# An antibody Fv against a HigA-family antidote protein

The target, a bacterial addiction module antidote protein of the HigA family: MQMFDPPHPGEILKEMYLKPLNISVTAFAENIGVRRATVSSLINKKSSITPMMAVRLGKALKTTPDLWLGLQMEYDLWQIKQETRNNKAIENINTLIA

The starting Fv: VH: QVQLVQSGAEVKKPGSSVKVSCKASGGSISRSIVSWVRQAPGQGLEWMGWIIPIYDSTNYAQKFQGRVIITADESSNTAYMELNSLKSEDTAVYYCAKTRDVDDGDLLPIQLQPMAIWGQGTMVTVSS VL: DIVLTQTPLSLPVSLGDQASISCRSSQSLYFYLFGSLLHWYLQKPGQSPKLLIYKASNRASGVPDRFSGSGSGTDFTLKISRVEAEDLGVYFCSQNYMGKPPTFGAGTKLELK

Computed backbone of the complex, before any changes:
């Protein structure tokens, strides 16, 4: 099952975790050992979840790293699906597995 | 087993305020979401907002922003909902509802838990 | 806001009948790793809602196995295999999809013919 029009993982981080925890971007960045700008870039949808960030988020937020990487995957696959709708180069790829 | 007991029915005049209490027993409200949901006579259910008491974190439905104040007192294990500037259309039964407690080994964000435990409801009548 | 459309709004039955109630969401309620964030409640006359089914198909504690939920994405069904008198009342579906306000369906009244 694929998420429909999934929010960017940074929006999930901001709305589902940081706001309910009532924690500032600065305090959260300090806790996970990154620059404030790194967290700010993520929550403003300007950067992607890396595997290392997924590990940091997982530790801090009591989640698996898999959650964050999976949310990034869901977002990326949705975005590419919108960008490749009616794309002849993709449509011309032959299925090789019977 | 957790139970939620709400304060008694109230009759209010337009323009006044009401504050409904919701006391939990058999479990703590601290690490849960306590939501307030209302039901006008003959109508469906309408979510008003929630609080996560341990973090003192609130979220209000846009319709009630500026009129509703949701608070909690962890020492008395009680949540409160205050609705200001009452109008006749605010006549409804007001429910508190909470998630189950979320402890070790639960990887779900607490906002993804259903409203599992409901208070008995508090009728608020607004009439001139 | 996510709109939940329940059908039918009224469902007359005889005791012992099967009953089936539909809930359709204006968007998918699937959340990666957590499943479909659709829940069912029963509100008996004069009572508060009671959780029956959570995450589309999981029965809440103490709910008889004659209640079952199914569906995913946007289309969900609650089934009662043999209706008993204690099952009469109004059934609501509800969603708590992240980043959106929780909403409820308009309700389906299960009543005797």
């Amino acid at each position: 099952m694929q998420m429909f029009d999934p929010p960017h993982p940074g929006e999930i981080l901001k709305e589902m975790y940081l706001k309910p925890l009532n924690i500032s971007v600065t305090a959260f960045a300090e806790n996970i050992g990154v620059r404030r700008a790194t967290v700010s870039s993520l929550i403003n949808k300007k950067s992607s979840i890396t595997p290392m960030m997924a590990v940091r988020l997982g530790k801090a937020l009591k989640t698996t790293p898999d959650l964050w990487l999976g949310l990034q995957m869901e977002y990326d696959l949705w975005q590419i699906k919108q960008e490749t709708r009616n794309n002849k180069a993709i449509e011309n790829i032959n299925t090789l597995i019977a | 087993q957790v139970q939620l007991v709400q304060s008694g029915a109230e009759v209010k005049k337009p323009g006044s305020s009401v504050k409904v209490s919701c006391k939990a027993s058999g479990g703590s409200i601290s690490r849960s979401i306590v939501s307030w949901v209302r039901q006008a006579p003959g109508q469906g259910l309408e979510w008003m907002g929630w609080i996560i008491p341990i973090y003192d974190s609130t979220n209000y439905a846009q319709k009630f922003q500026g009129r509703v104040i949701i608070t909690a007192d962890e020492s008395s294990n009680t949540a409160y909902m205050e609705l200001n500037s009452l109008k006749s259309e605010d006549t409804a039964v007001y429910y508190c509802a909470k998630t189950r407690d979320v402890d070790d080994g639960d990887l779900l964000p607490i906002q993804l838990q259903p409203m599992a435990i409901w208070g008995q409801g508090t009728m608020v009548t607004v009439s001139s | 806001d996510i709109v939940l459309t329940q059908t039918p709004l009224s469902l007359p039955v005889s005791l012992g009948d099967q009953a089936s109630i539909s809930c359709r969401s204006s968007q998918s309620l699937y959340f990666y790793l957590f499943g479909s964030l659709l829940h069912w409640y029963l509100q008996k006359p004069g009572q508060s809602p009671k959780l029956l089914i959570y995450k589309a198909s999981n029965r809440a504690s103490g709910v008889p196995d004659r209640f079952s939920g199914s569906g995913s994405g946007t289309d969900f069904t609650l089934k009662i295999s043999r209706v008993e008198a204690e099952d009469l009342g109004v059934y609501f579906c509800s969603q708590n999809y992240m980043g959106k306000p929780p909403t409820f369906g308009a309700g389906t009244k299960l009543e005797l013919k």

Binder residues carry the prefix H: (heavy chain) or L: (light chain), and target residues have none. Numbering is sequential along each chain.

The site was largely helical and nonpolar. The heavy chain covered M16, Y17, P20 and L21 and formed a salt bridge with K62. CDR-L3 met I12 and M16, while CDR-L1 lay against the target's N-terminus and the helix bearing L67, G70, L71 and E74.

All structures and binding effects here were computed, not measured. Each candidate was built on, and compared with, the best design so far, called the incumbent.

## CDR-H2 and the light-chain loops

The first candidate combined H:I52→F and H:S57→F. Both original residues rested on P20, and the serine also hydrogen-bonded to the backbone of K19 and P20. With these mutations, predicted binding went down. No reliable pose emerged, but two phenyl rings may have crowded this edge, and neither could replace the serine hydroxyl.

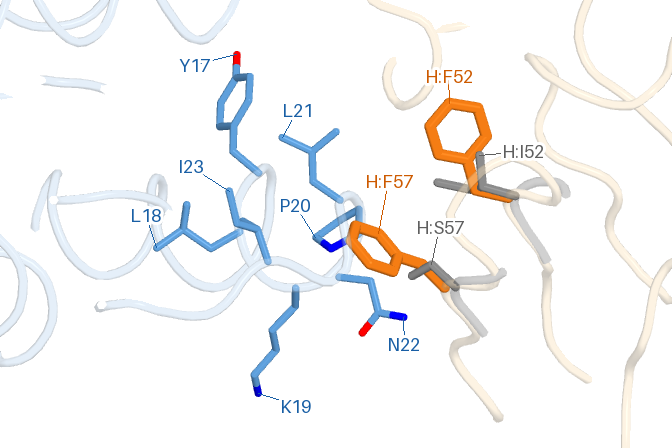
H:I52→F and H:S57→F overlaid on the earlier pose near K19, P20 and L21, with old side chains gray, new ones orange and target residues blue. The close-ups each come from a single predicted structure, whose polar contacts are dashed; the description keeps to bonds found in a majority of the models.

In CDR-L1, L:Y32→D and L:L33→E replaced a tyrosine touching M3, G70 and E74 and a leucine touching L67. The pair left the modelled hold looser than the incumbent's. The complex could not be placed with confidence. Two carboxylates were probably ill suited to a nonpolar surface bordered by acidic E74.

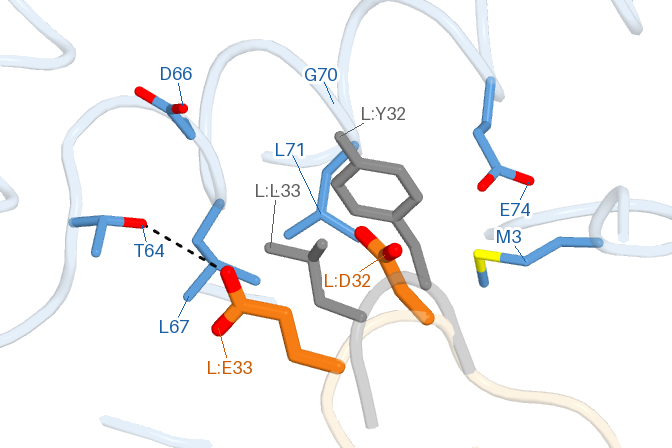
L:Y32→D and L:L33→E beside M3, L67, G70 and E74.

L:Y32→P altered the same tyrosine, together with L:M98→Y at a methionine lying on I12 and M16. Carrying both, the Fv was impaired in predicted binding, and its pose was uncertain. Proline may have distorted CDR-L1, or the rigid ring may have fitted poorly in place of flexible methionine.

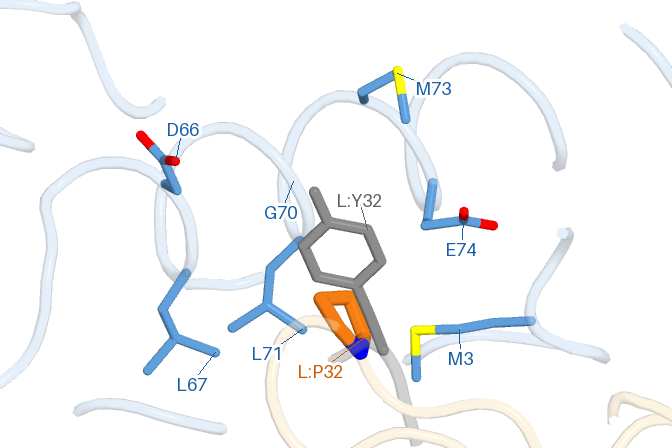
L:Y32→P near M3, G70 and E74.

## CDR-H3 and CDR-L1 across the helices

H:I33→L and H:L107→I changed two residues that had no consistent contact with the target. Computed binding was better than that of the starting design, and this candidate became the incumbent. H:L33 still made no lasting contact and H:I107 only grazed K62, so the contacts did not explain the gain.

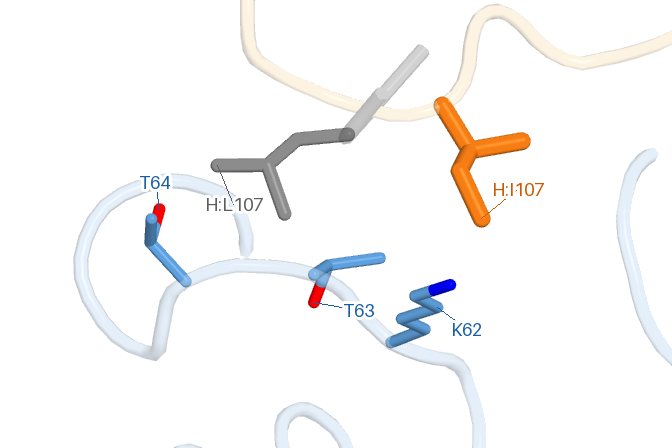
H:L107→I near K62, T63 and T64.

Next came H:P109→A, at a proline against M16 and Y17, and L:F31→I, at a ring against M3, I12, M16 and L71. Predicted binding went up, and both mutations were carried forward. The alanine had no steady partner and the isoleucine merely brushed L71, but the pose shifted. H:D106 now hydrogen-bonded to Y17 and H:I107 settled on Y17 and P20, while L:Y30 left the N-terminus. The smaller side chains plausibly let CDR-H3 seat differently, though neither could be credited alone.

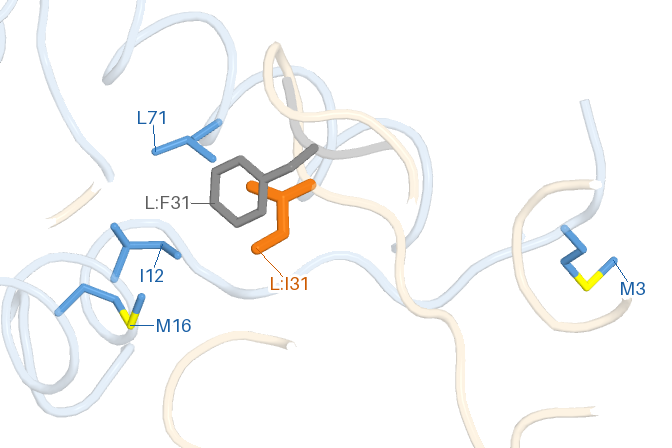
L:F31→I among M3, I12, M16 and L71.

H:D104→S changed an aspartate that by now only skimmed K62, and H:Q111→R a glutamine that lay on M16 and hydrogen-bonded to its backbone. Together they left the predicted hold far looser. Serine kept the glancing contact, whereas arginine found no stable one. Loss of the glutamine's packing and backbone bond was the likelier cause.

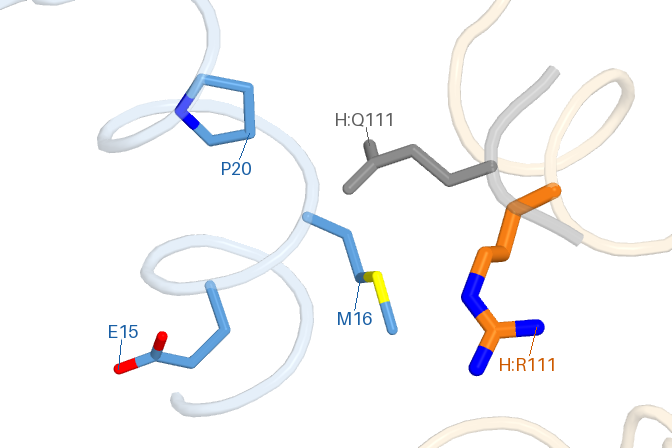
H:Q111→R beside E15, M16 and P20.

H:D106→M replaced the hydrogen-bond partner of Y17, and L:Y32→W enlarged the ring on G70 and E74. Carrying these, the Fv was greatly impaired in modelled binding. In a shifted pose, tryptophan touched L67, G70, L71 and M73 and bonded to the D66 backbone, while methionine scarcely reached K62. The wider aromatic contact apparently did not make up for the lost Y17 bond or the altered seating.

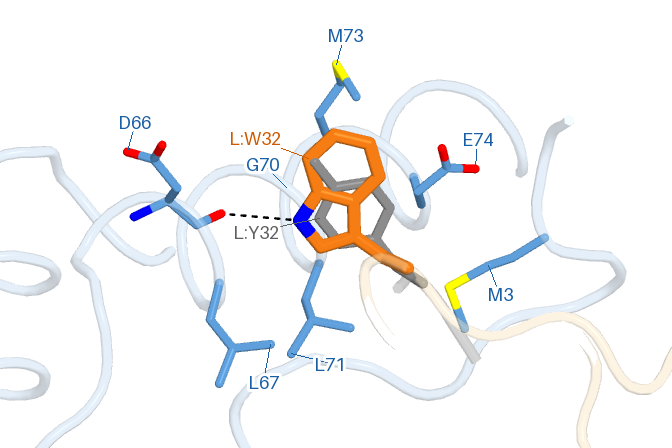
L:Y32→W with D66, L67, G70, L71, M73 and E74.

L:Y32→R and L:L33→G again changed the tyrosine on G70 and E74 and the leucine on L67. Predicted binding was better than the incumbent's, and the candidate took its place. Arginine lay along G70, L71 and E74 and formed a salt bridge with E74. Glycine gave up L67, but H:L108 took over that contact, while L:S28 bonded to the F4 backbone and L:Y30 regained M3. A long cationic side chain probably suited this helix, and glycine may have helped the loop adjust.

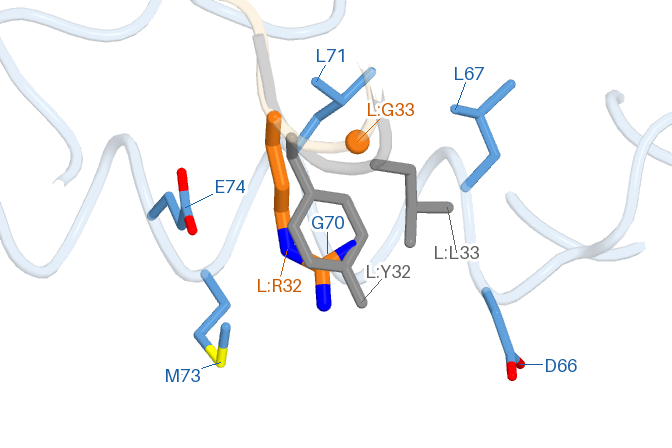
L:Y32→R and L:L33→G facing L67, G70, L71 and E74.

## Around Y17, L21 and E74

H:Y55→I replaced the ring on L21, and H:Q111→L the glutamine that touched M16 and P20 and bonded to the M16 backbone. Computed binding went down sharply, and no dependable pose was found. Leucine's side chain cannot form hydrogen bonds, so this result, like the arginine one, suggested a need for the glutamine amide. Removing the tyrosine may also have mattered.

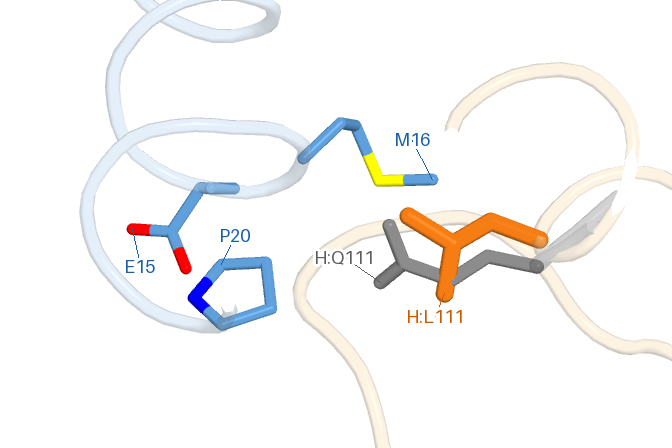
H:Q111→L overlaid on the earlier pose near E15, M16 and P20.

H:I107→V shortened the residue on Y17, P20 and L21, while L:R32→N replaced the arginine paired with E74. The mutations left the expected hold looser. Valine kept all three neighbours. Asparagine still touched L71 and E74 but made no salt bridge, and the contacts of H:L108 with L67 and L:I31 with I12 disappeared. The missing charge was a plausible contributor.

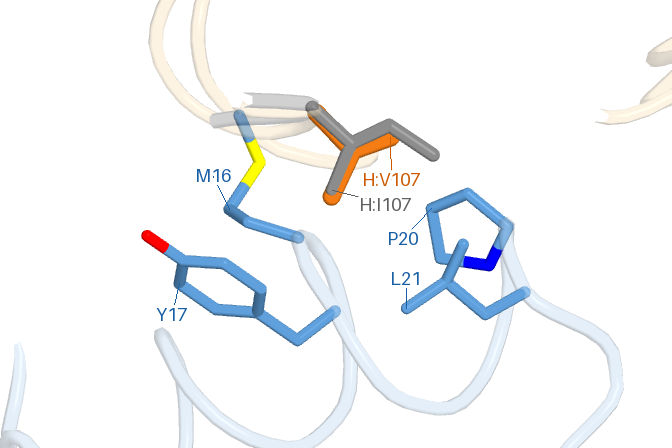
H:I107→V against Y17, P20 and L21.

H:I107→L changed the same isoleucine, alongside H:L108→Y at a leucine nestled among I12, M16, Y17 and L67. With this pair the Fv was severely impaired in predicted binding. Its placement was unresolved, but a larger ring with a polar tip may not have fitted the leucine's nonpolar niche.

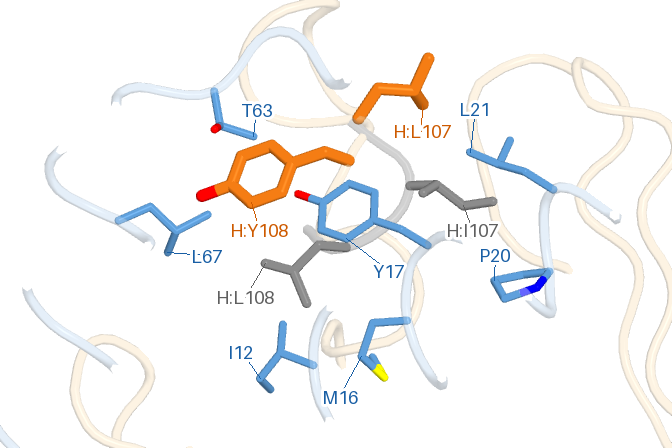
H:I107→L and H:L108→Y overlaid on the earlier pose among I12, M16, Y17, P20, L21 and L67.

Another candidate joined H:I107→L with L:R32→Y, restoring the starting residues at the positions facing Y17, P20 and L21 and facing G70, L71 and E74. Modelled binding was worse than the incumbent's. Both kept those neighbours, yet the salt bridge was gone, as were the hydrogen bonds from H:D106 to Y17 and from L:S28 to F4. Similar packing seemed insufficient without these polar links.

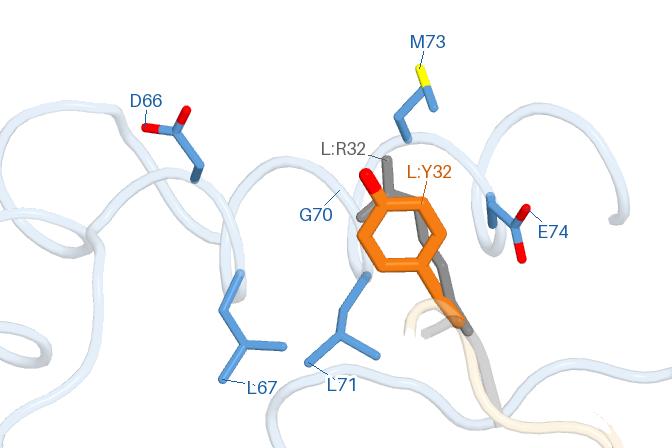
L:R32→Y beside G70, L71 and E74.

H:Y55→D replaced the tyrosine on L21, and H:L108→T the leucine among I12, M16, Y17 and L67. Predicted binding fell steeply, with no trustworthy pose to inspect. Both mutations offered smaller, more polar groups to hydrophobic partners, which probably cost nonpolar burial.

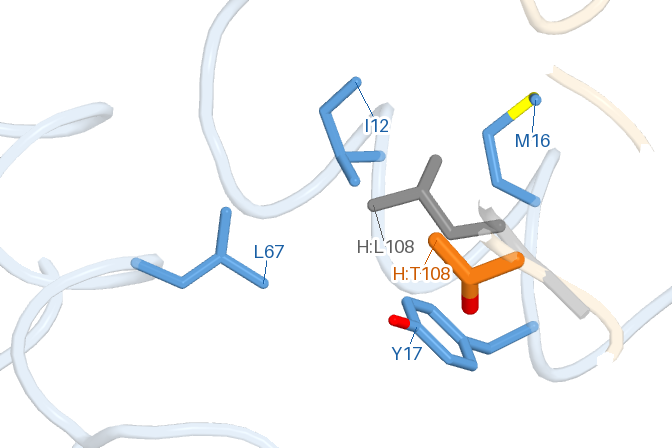
H:L108→T overlaid on the earlier pose among I12, M16, Y17 and L67.

## The light chain and the target's N-terminal segment

L:Y30→F removed the hydroxyl from a tyrosine that touched Q2, M3, P6 and E74 and hydrogen-bonded to E74. With it, L:G99→Y enlarged a glycine at the fringe of E15 and M16. They left the computed hold looser. The pose shifted, placing phenylalanine on M1, Q2 and M3, while the new tyrosine spread over P7, E11, I12, E15 and M16 and bonded to E11. These gains may have been outweighed by the lost hydrogen bonds to E74 and, from L:S28, to F4.

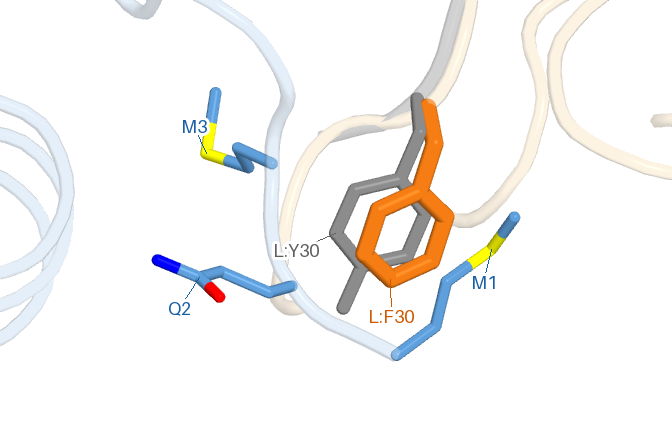
L:Y30→F near M1, Q2 and M3, with the old binder overlaid on the new pose.

L:R32→K exchanged the cation lying on G70, L71 and E74, and L:G35→D put an acid at a position with no regular target contact. Carrying both, the Fv was impaired in predicted binding. Lysine kept the salt bridge but not the packing on G70 and L71, and L:Y30 lost P6 and E74. Charge alone may not have been enough, although the aspartate could also have disturbed the loop.

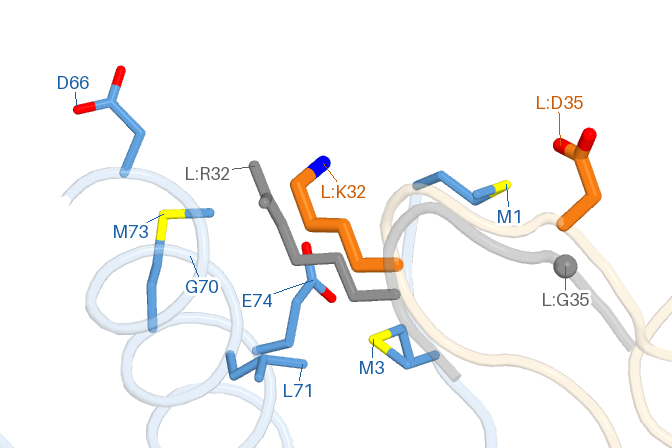
L:R32→K and L:G35→D near G70, L71 and E74.

L:Y30→I replaced the tyrosine linking the N-terminal segment to E74, and L:M98→V the methionine spanning P7, E11, I12, E15 and M16. Predicted binding was far worse than the incumbent's. Isoleucine touched only F4, and valine retained P7, I12 and M16 but neither glutamate. The shorter, branched side chains probably lacked the necessary reach.

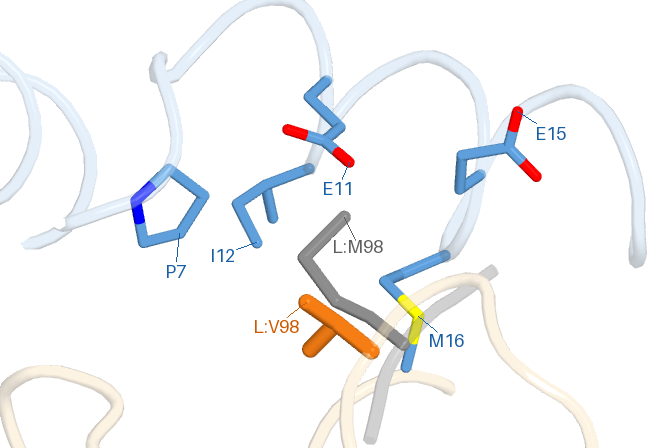
L:M98→V among P7, E11, I12, E15 and M16.

## The interface as a whole

The best design carried H:I33→L, H:L107→I, H:P109→A, L:F31→I, L:Y32→R and L:L33→G. Its predicted binding was far better than that of the starting Fv, and its interface was modelled with confidence.

Its sequence: VH: QVQLVQSGAEVKKPGSSVKVSCKASGGSISRSLVSWVRQAPGQGLEWMGWIIPIYDSTNYAQKFQGRVIITADESSNTAYMELNSLKSEDTAVYYCAKTRDVDDGDILAIQLQPMAIWGQGTMVTVSS VL: DIVLTQTPLSLPVSLGDQASISCRSSQSLYIRGFGSLLHWYLQKPGQSPKLLIYKASNRASGVPDRFSGSGSGTDFTLKISRVEAEDLGVYFCSQNYMGKPPTFGAGTKLELK

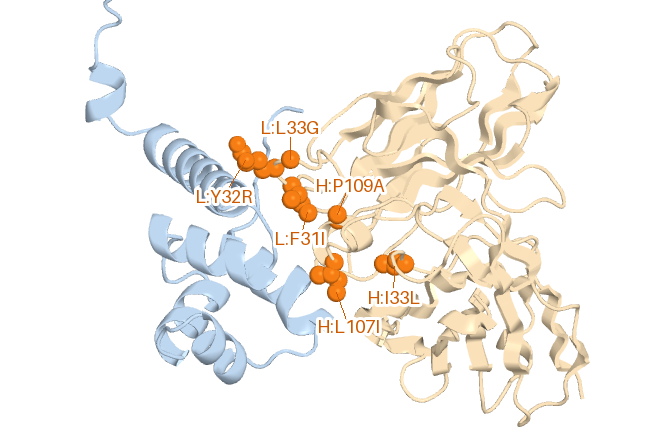
The final complex, with the target pale blue, the binder pale orange and side chains that differ from the start as orange spheres.

Because mutations came in pairs, the preferences of single positions remained inferences. On the helical patch from I12 to L21, the predictions favored fitted nonpolar side chains: isoleucine at H:107, leucine at H:108 and H:112, methionine at L:98 and the ring of H:Y55. Hydrogen bonds framed this patch, from H:D106 to Y17, H:Q111 to the M16 backbone and H:S57 to the P20 backbone.

Near E74, they favored arginine at L:32, which supplied both packing and charge, flanked by the smaller L:I31 and L:G33. Tyrosine at L:30 added a hydrogen bond to E74, and L:S28 one to the F4 backbone.

The predictions disfavored candidates that put acids into CDR-L1, bulky rings at H:52 and H:57, tyrosine or threonine at H:108, or short branched residues at L:30 and L:98. They also favored keeping the established hydrogen bonds over trading them for broader aromatic contact.